The target is the C2 DOCK-type domain of human Dedicator of cytokinesis protein 8.

Target sequence: RNLLYVYPQRLNFVNKLASARNITIKIQFMCGEDASNAMPVIFGKSSGPEFLQEVYTAVTYHNKSPDFYEEVKIKLPAKLTVNHHLLFTFYHISCQQKQGASVETLLGYSWLPILLNERLQTGSYCLPVALEKLPPNYSMHSAEKVPLQNPPIKWAEGHKGVFNIEVQAV

Starting minibinder sequence: GDDDDDDDRRIIRIRRFALFLLEDFGVSFDRVFDIVQNIDIREFLLLYRLNRRRGGRFDFDEFYRNR

The two are predicted to dock like this:
Amino acid sequence: RNLLYVYPQRLNFVNKLASARNITIKIQFMCGEDASNAMPVIFGKSSGPEFLQEVYTAVTYHNKSPDFYEEVKIKLPAKLTVNHHLLFTFYHISCQQKQGASVETLLGYSWLPILLNERLQTGSYCLPVALEKLPPNYSMHSAEKVPLQNPPIKWAEGHKGVFNIEVQAV
Amino acid sequence: GDDDDDDDRRIIRIRRFALFLLEDFGVSFDRVFDIVQNIDIREFLLLYRLNRRRGGRFDFDEFYRNR
């Protein structure tokens, strides 16, 4: 399998949203958990670099349950390991009163290991969203089944799945 | 009222925005004046520019509906 297609779909993440929301998702293919571990394997647009370390979805406007209807194409590394995972970072975008500036406010994270139980993770998922910094070794487990942490992960909607995605390998 | 440099710059920005809506979205003259009074033009332009850089779709009717 050489290619991975990732389709972010609906986000039902309403309890964090006190007002109208402008939501975007940063998508990264990681090998390890540090920010420097975002691999440059996401195909870019025809007018830009061929490969990117990250992409953002279109920003939705004043929508508490946005649909992102996007396709992210990824070149899979030749050897997949347990350190490979998709990382989704959710931001609210606001317009500062100062002209031309925006502020990205972190809303949370979700993730999907690429390889679990020696199996490539493909199909439809409804992922929970963690509200704060992810603990060490989060990526060794699915977000749905991560072991209890000390301190516990703070989840949107009580660990309920809220973010729909589809993943296909070609 | 007052003849103000800020008012002149605001009128020029509104004219540019109206032209942009007509050219890029086919929005009729009658809708443009209503639209500019009912949205935050700076927020709209910021989101439009961000989405265009990302190669994403921007559905103006959805944006206006959610204002």
């Amino acid at each position: 399998r050489n290619l991975l297609y990732v389709y972010p779909q609906r986000l039902n993440f309403v309890n964090k949203l006190a007002s109208a929301r402008n939501i975007t998702i940063k998508i990264q293919f990681m090998c390890g958990e540090d920010a420097s571990n975002a691999m440059p394997v996401i195909f870019g647009k025809s007018s830009g670099p061929e490969f990117l370390q990250e992409v953002y979805t279109a920003v939705t406007y004043h929508n508490k349950s946005p649909d992102f209807y996007e396709e992210v194409k990824i070149k899979l590394p030749a050897k997949l390991t347990v350190n490979h995972h998709l990382l989704f970072t959710f931001y609210h975008i606001s317009c500062q009163q100062k002209q031309g500036a925006s502020v990205e406010t972190l809303l949370g994270y979700s993730w999907l290991p690429i390889l679990l139980n020696e199996r490539l993770q493909t199909g439809s998922y409804c992922l929970p969203v963690a509200l704060e910094k992810l603990p060490p070794n989060y990526s060794m487990h699915s977000a749905e089944k991560v072991p209890l942490q000390n301190p516990p992960i703070k989840w949107a909607e009580g660990h309920k799945g809220v973010f729909n995605i589809e993943v296909q390998a070609v | 009222g007052d003849d103000d440099d800020d008012d002149d710059r605001r009128i020029i920005r509104i004219r540019r925005f109206a032209l942009f809506l007509l050219e890029d979205f086919g929005v009729s003259f009658d809708r443009v004046f209503d639209i500019v009074q009912n949205i935050d033009i700076r927020e709209f332009l910021l989101l439009y520019r961000l989405n265009r850089r990302r190669g994403g779709r921007f559905d103006f009717d959805e944006f206006y509906r959610n204002r």

None of these binders was made or tested; their structures and binding outcomes are all computed predictions.

How does R54M+F63I, in helices 3 and 4 of a starting design with no reliable pose, affect predicted binding?

It stays just as poor. The variant cannot be placed reliably either, so there are no contacts to interpret. The starting design remains the parent, the design on which changes are made.

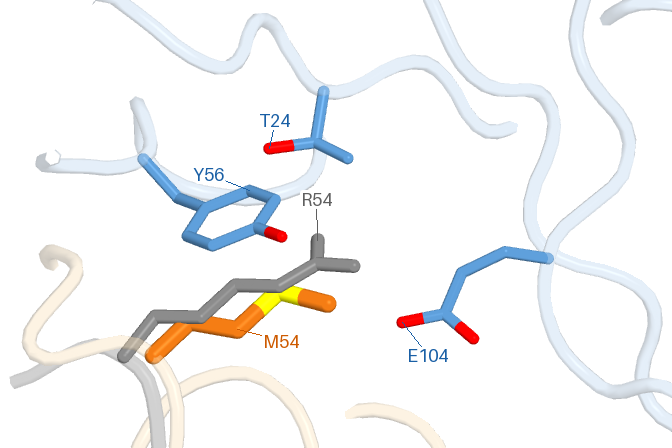
R54M near target T24, Y56 and E104, with the old binder laid onto the new pose, the old side chain gray, the new one orange and target residues blue. In every panel, a dashed line is a polar contact in that particular model; only those that persist from model to model count as bonds in the text.

Does R42L+G56I, in helix 3 and the following loop of that unplaced parent, give the target a stronger predicted partner?

No, an equally poor one. The added hydrophobic side chains produce no convincing pose, and both changes are dropped.

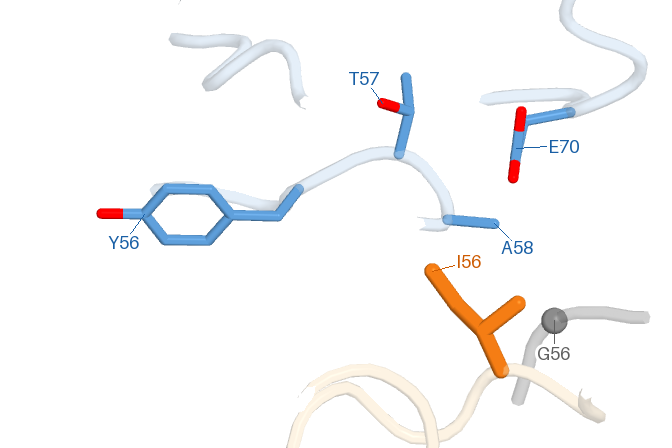
G56I beside target Y56, T57, A58 and E70.

Will I39V+G56N, at loop positions with no established contacts, let the binder engage the target more strongly?

Yes, more strongly, the prediction says, and this variant becomes the parent. A pose emerges in which binder N56 hydrogen-bonds to the backbone of target Y56 and T57 and rests against A58. Binder V39 makes no lasting contact, so the asparagine's amide is the likelier contributor, though neither change is tried alone.

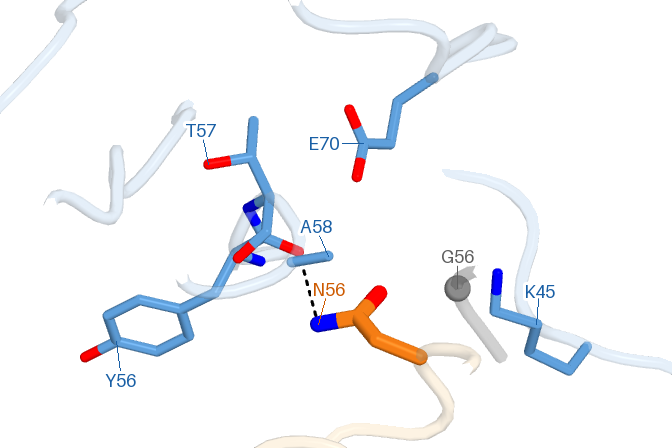
G56N with target K45, Y56, T57, A58 and E70.

Binder N51 lies against target A58 and V59 and hydrogen-bonds to the V59 backbone, while binder F63 rests on target Y61. Does N51A+F63A bring about stronger binding?

No, predicted binding roughly matches that of the parent, which stays. Binder A51 loses its hold, while A63 still meets target Y61. Binder R57 gains a salt bridge with target E70, which may help offset the losses.

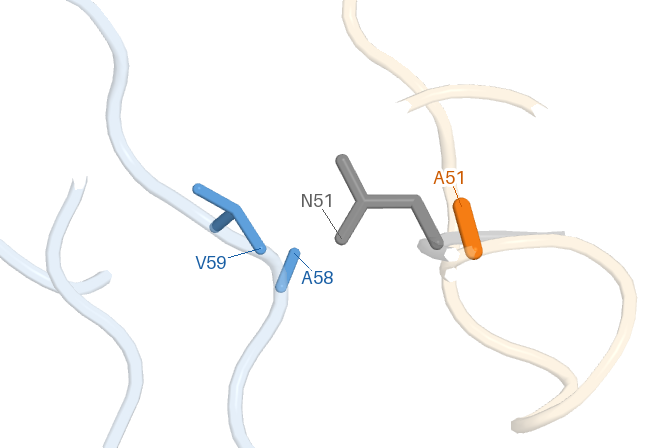
N51A next to target A58 and V59.

Binder E62 grazes target T60 and N63, and binder F63 leans on target Y61. How does E62D+F63A affect the favourability of binding?

It is predicted to go up, and both changes are kept. Binder D62 only brushes the target, but A63 forms a backbone-to-backbone hydrogen bond with target Y61, which binder V39, D40 and F44 now also reach. Smaller side chains may let the binder settle around that tyrosine, though neither change can be credited alone.

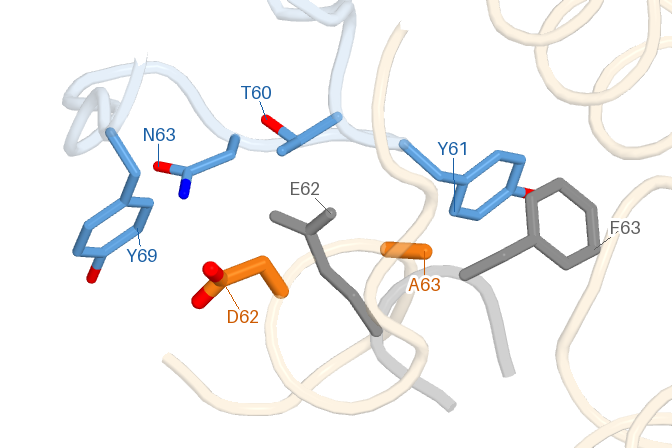
E62D and F63A with target T60, Y61, N63 and Y69.

Binder F25 has no regular contact, whereas N51 holds target A58 and V59. Does F25L+N51S give the target a stronger partner?

No, a far weaker one in the prediction, and the parent stands. The variant no longer has a dependable pose. Serine may be too short to reach the target backbone, but alanine was tolerated there earlier, so the contacts do not explain the collapse.

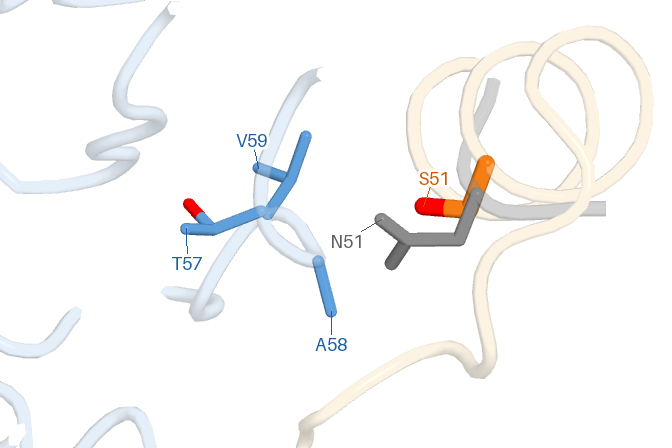
N51S near target T57, A58 and V59.

Binder I11 and I35 lack stable contacts, and N38 just skims target Y61. Will I11R+I35F+N38T let the binder engage more strongly?

Yes, modelled binding is stronger, making this the new parent. None of the new side chains touches the target consistently, yet binder D62 now meets target T60, and binder A63 and N66 add contacts with target Y61. The benefit is probably indirect and cannot be assigned to one change.

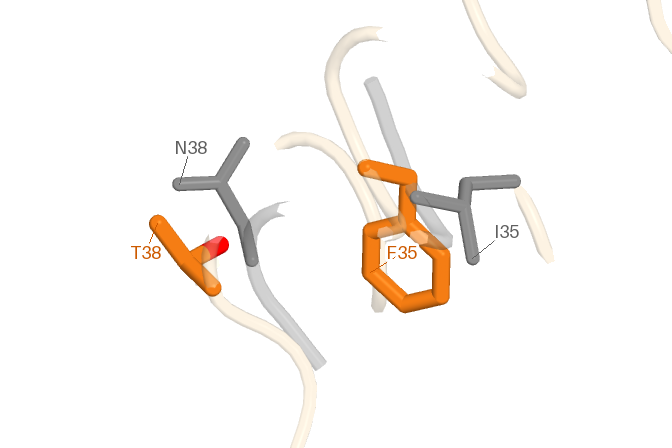
N38T and I35F, with no target residue close enough to draw.

Binder N56 hydrogen-bonds to the backbone of target Y56 and lies against A58. Does N56R bring about stronger binding?

No, predicted binding weakens, so asparagine stays. Arginine keeps those contacts and adds a salt bridge with target E70, but puts its positive charge near target K45. That repulsion, along with binder V39 losing contact with target Y61, may outweigh the bridge.

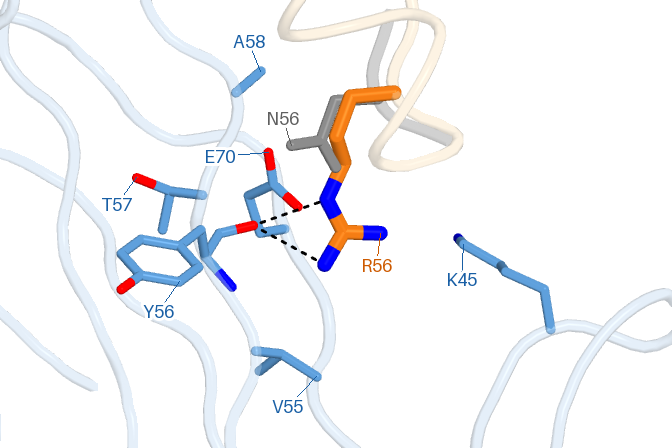
N56R among target K45, Y56, A58 and E70.

How does L46A, which shortens a helix 3 side chain resting on target C95, affect the favourability of binding?

It goes up slightly in the prediction, and the change is carried forward. Alanine still touches target C95, while binder D62 trades target T60 for a hydrogen bond to N63, which binder N66 also contacts. A methyl group seems sufficient here and may let helix 4 sit a little better.

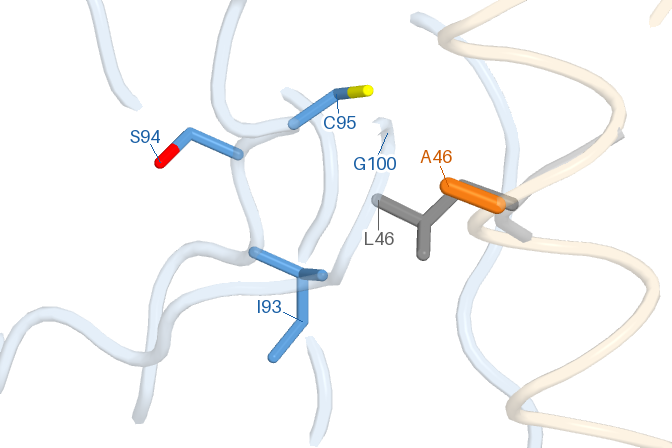
L46A with target I93, S94, C95 and G100.

Binder R42 hydrogen-bonds to the backbone of target Q96 and Q97, binder L50 sits against target I93, and binder L19 holds nothing. Does L19R+R42D+L50I give the target a stronger partner?

No, a roughly equivalent one is predicted, and the parent is retained. Binder D42 and I50 make only glancing contacts, and R19 has no stable one. The hydrogen bonds from binder R42 therefore look dispensable.

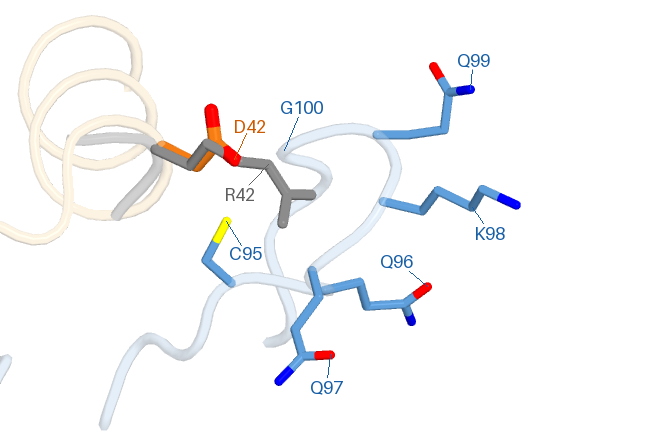
R42D beside target C95, Q96 and Q97.

Will I14R+D30E+L50I, changing two positions without lasting contacts and the leucine on target I93, let the binder engage more strongly?

No, about as strongly in the model, so the parent stays. Binder R14 and E30 find no regular partner, while I50 brushes target V59, I93 and S102. Close packing at binder position 50 seems to matter little.

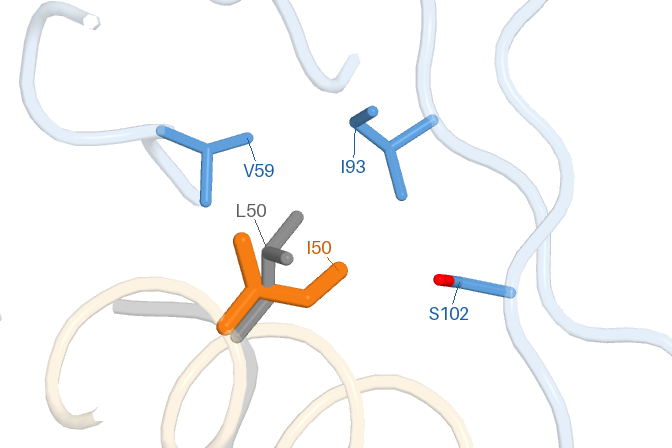
L50I with target V59, I93 and S102.

Binder F58 grazes target V59 and Y61, and binder D62 hydrogen-bonds to target N63. Does F58V+D62N bring about stronger binding?

No, computed binding weakens, and the variant is dropped. Binder N62 keeps that bond and adds contacts with target T60 and Y61, but binder V58 falls out of touch and N66 loses its bond to the target Y61 backbone. The cost could come from losing the aromatic ring, the negative charge or both.

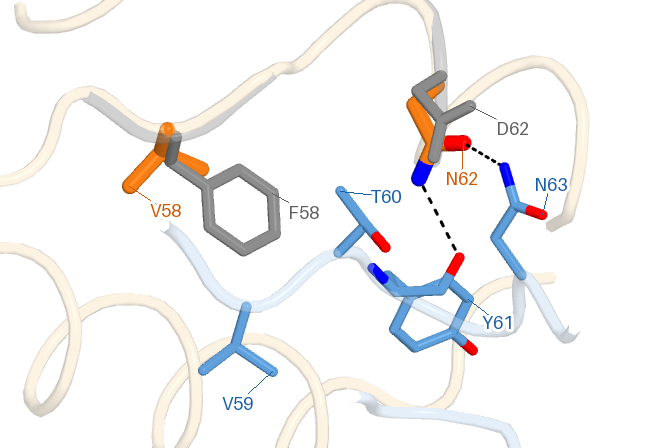
D62N and F58V near target V59, T60, Y61 and N63.

How does L50I alone, replacing the leucine against target I93, affect the favourability of binding?

It is essentially unaffected in the prediction, and the parent remains. Isoleucine also rests on target I93, and binder G55 gains a backbone hydrogen bond to target K45. Either hydrophobic isomer appears to serve.

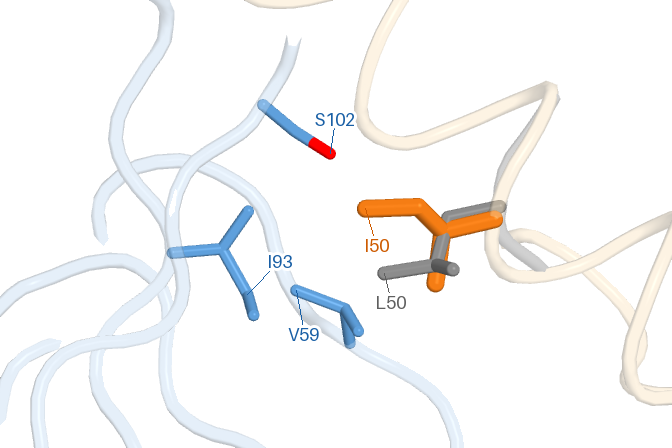
L50I facing target V59, I93 and S102.

Binder R42 bonds to target Q96 and Q97, binder A46 touches target C95, and binder N51 holds target A58 and V59. Does R42D+A46L+N51A give the target a stronger partner?

No, a comparable one by prediction, so nothing is kept. Binder L46 spreads across target I93, C95 and S102, while binder D42 and A51 largely disengage and some contacts with target Y61 disappear. The broader hydrophobic packing may balance those losses.

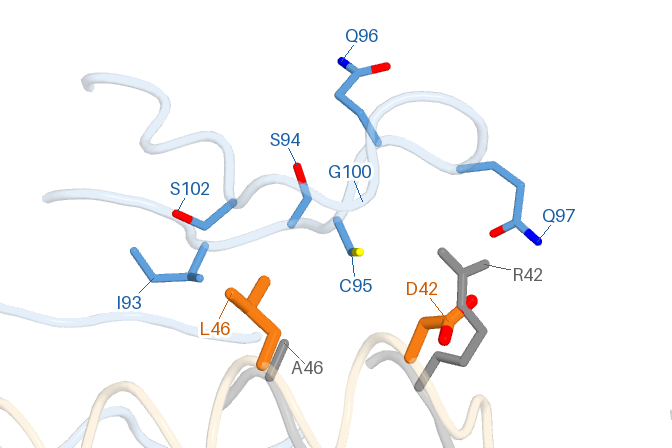
A46L and R42D with target I93, C95, Q96, Q97 and S102.

Binder E43 forms a salt bridge with target R21, hydrogen-bonds to N22 and H62 and lies against Y61, while binder G55 skims target K45. Will E43S+G55D let the binder engage more strongly?

No, far less strongly in the prediction, and the parent stands. Binder S43 merely brushes target Y61 and C95, although binder D55 gains hydrogen bonds to target K45 and S47. Serine lacks glutamate's reach and charge, making the lost polar network the likely cause, but the changes are not tried separately.

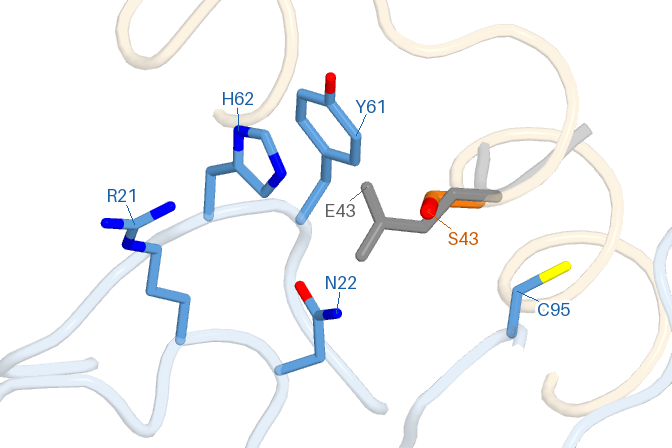
E43S among target R21, N22, Y61, H62 and C95.

Binder R13 and F25 have no consistent contacts, and L50 leans on target I93. Does R13Q+F25L+L50I bring about stronger binding?

Yes, slightly stronger binding is predicted, and this variant becomes the parent. Binder Q13 and L25 stay disengaged, and I50 only grazes target V59, I93 and S102. Since L50I alone made little difference, the helix 1 changes may help indirectly, but the contacts do not show how.

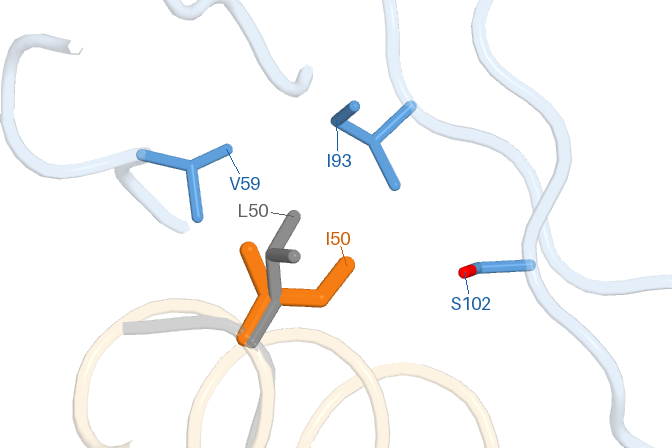
L50I alongside target V59, I93 and S102.

Binder R53 holds nothing steadily, binder N56 holds target Y56 and A58, and binder D62 bonds to target N63. How does R53A+N56R+D62E affect the favourability of binding?

It is predicted to go down, so the parent is kept. Binder A53 stays out of contact, and R56 again pairs with target E70 while sitting near K45. Binder E62 moves onto target T60 and Y61, as binder V39, D40 and E43 lose contacts with that tyrosine. Charge repulsion and disturbed packing may both contribute.

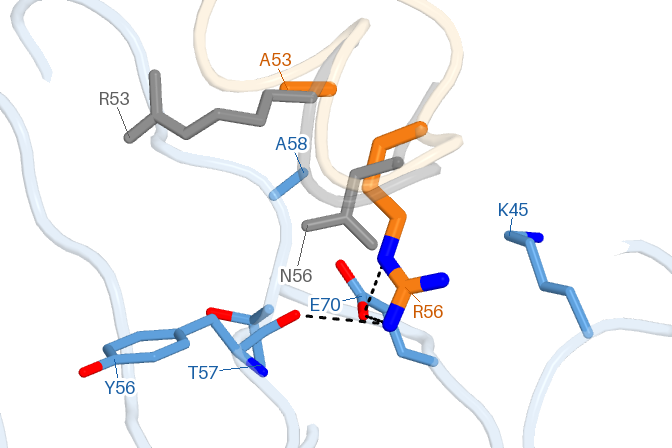
N56R and R53A with target K45, Y56, A58 and E70.

Which design is best overall?

It is the one carrying I11R+R13Q+F25L+I35F+N38T+I39V+L46A+L50I+G56N+E62D+F63A, which has a confidently modelled interface and far better predicted binding than the start.

Its sequence: GDDDDDDDRRRIQIRRFALFLLEDLGVSFDRVFDFVQTVDIREFLALYRINRRRGNRFDFDDAYRNR

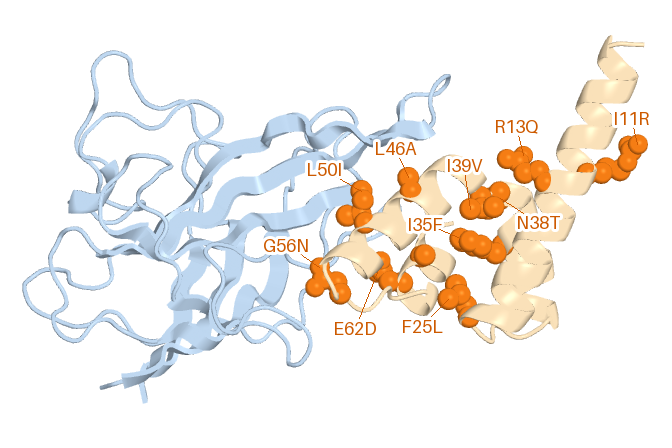
The whole final complex, with the target pale blue, the binder pale orange and side chains that differ from the start as orange spheres.

What does this target want from a binder?

The predictions favour enclosing target Y61 with hydrophobic side chains, here binder F35, V39, F44, L47 and a small A63, supported by hydrogen bonds from binder D40 and N66. Binder L47 also covers target N22, V59 and I93. A long acidic side chain at binder position 43 suits target R21, N22 and H62.

Around this centre, they favour asparagine at binder position 56 to bond with the target backbone, and aspartate at 62 to meet target N63. Binder R54 pairs with target E104, and binder N51 bonds to the target V59 backbone, though variants with alanine there hold up. Alanine is enough at binder position 46, and leucine or isoleucine serves at 50.

They disfavour arginine at binder position 56, near target K45, and the combinations E43S+G55D, F25L+N51S and F58V+D62N. A new salt bridge or hydrogen bond does not by itself mean better predicted binding.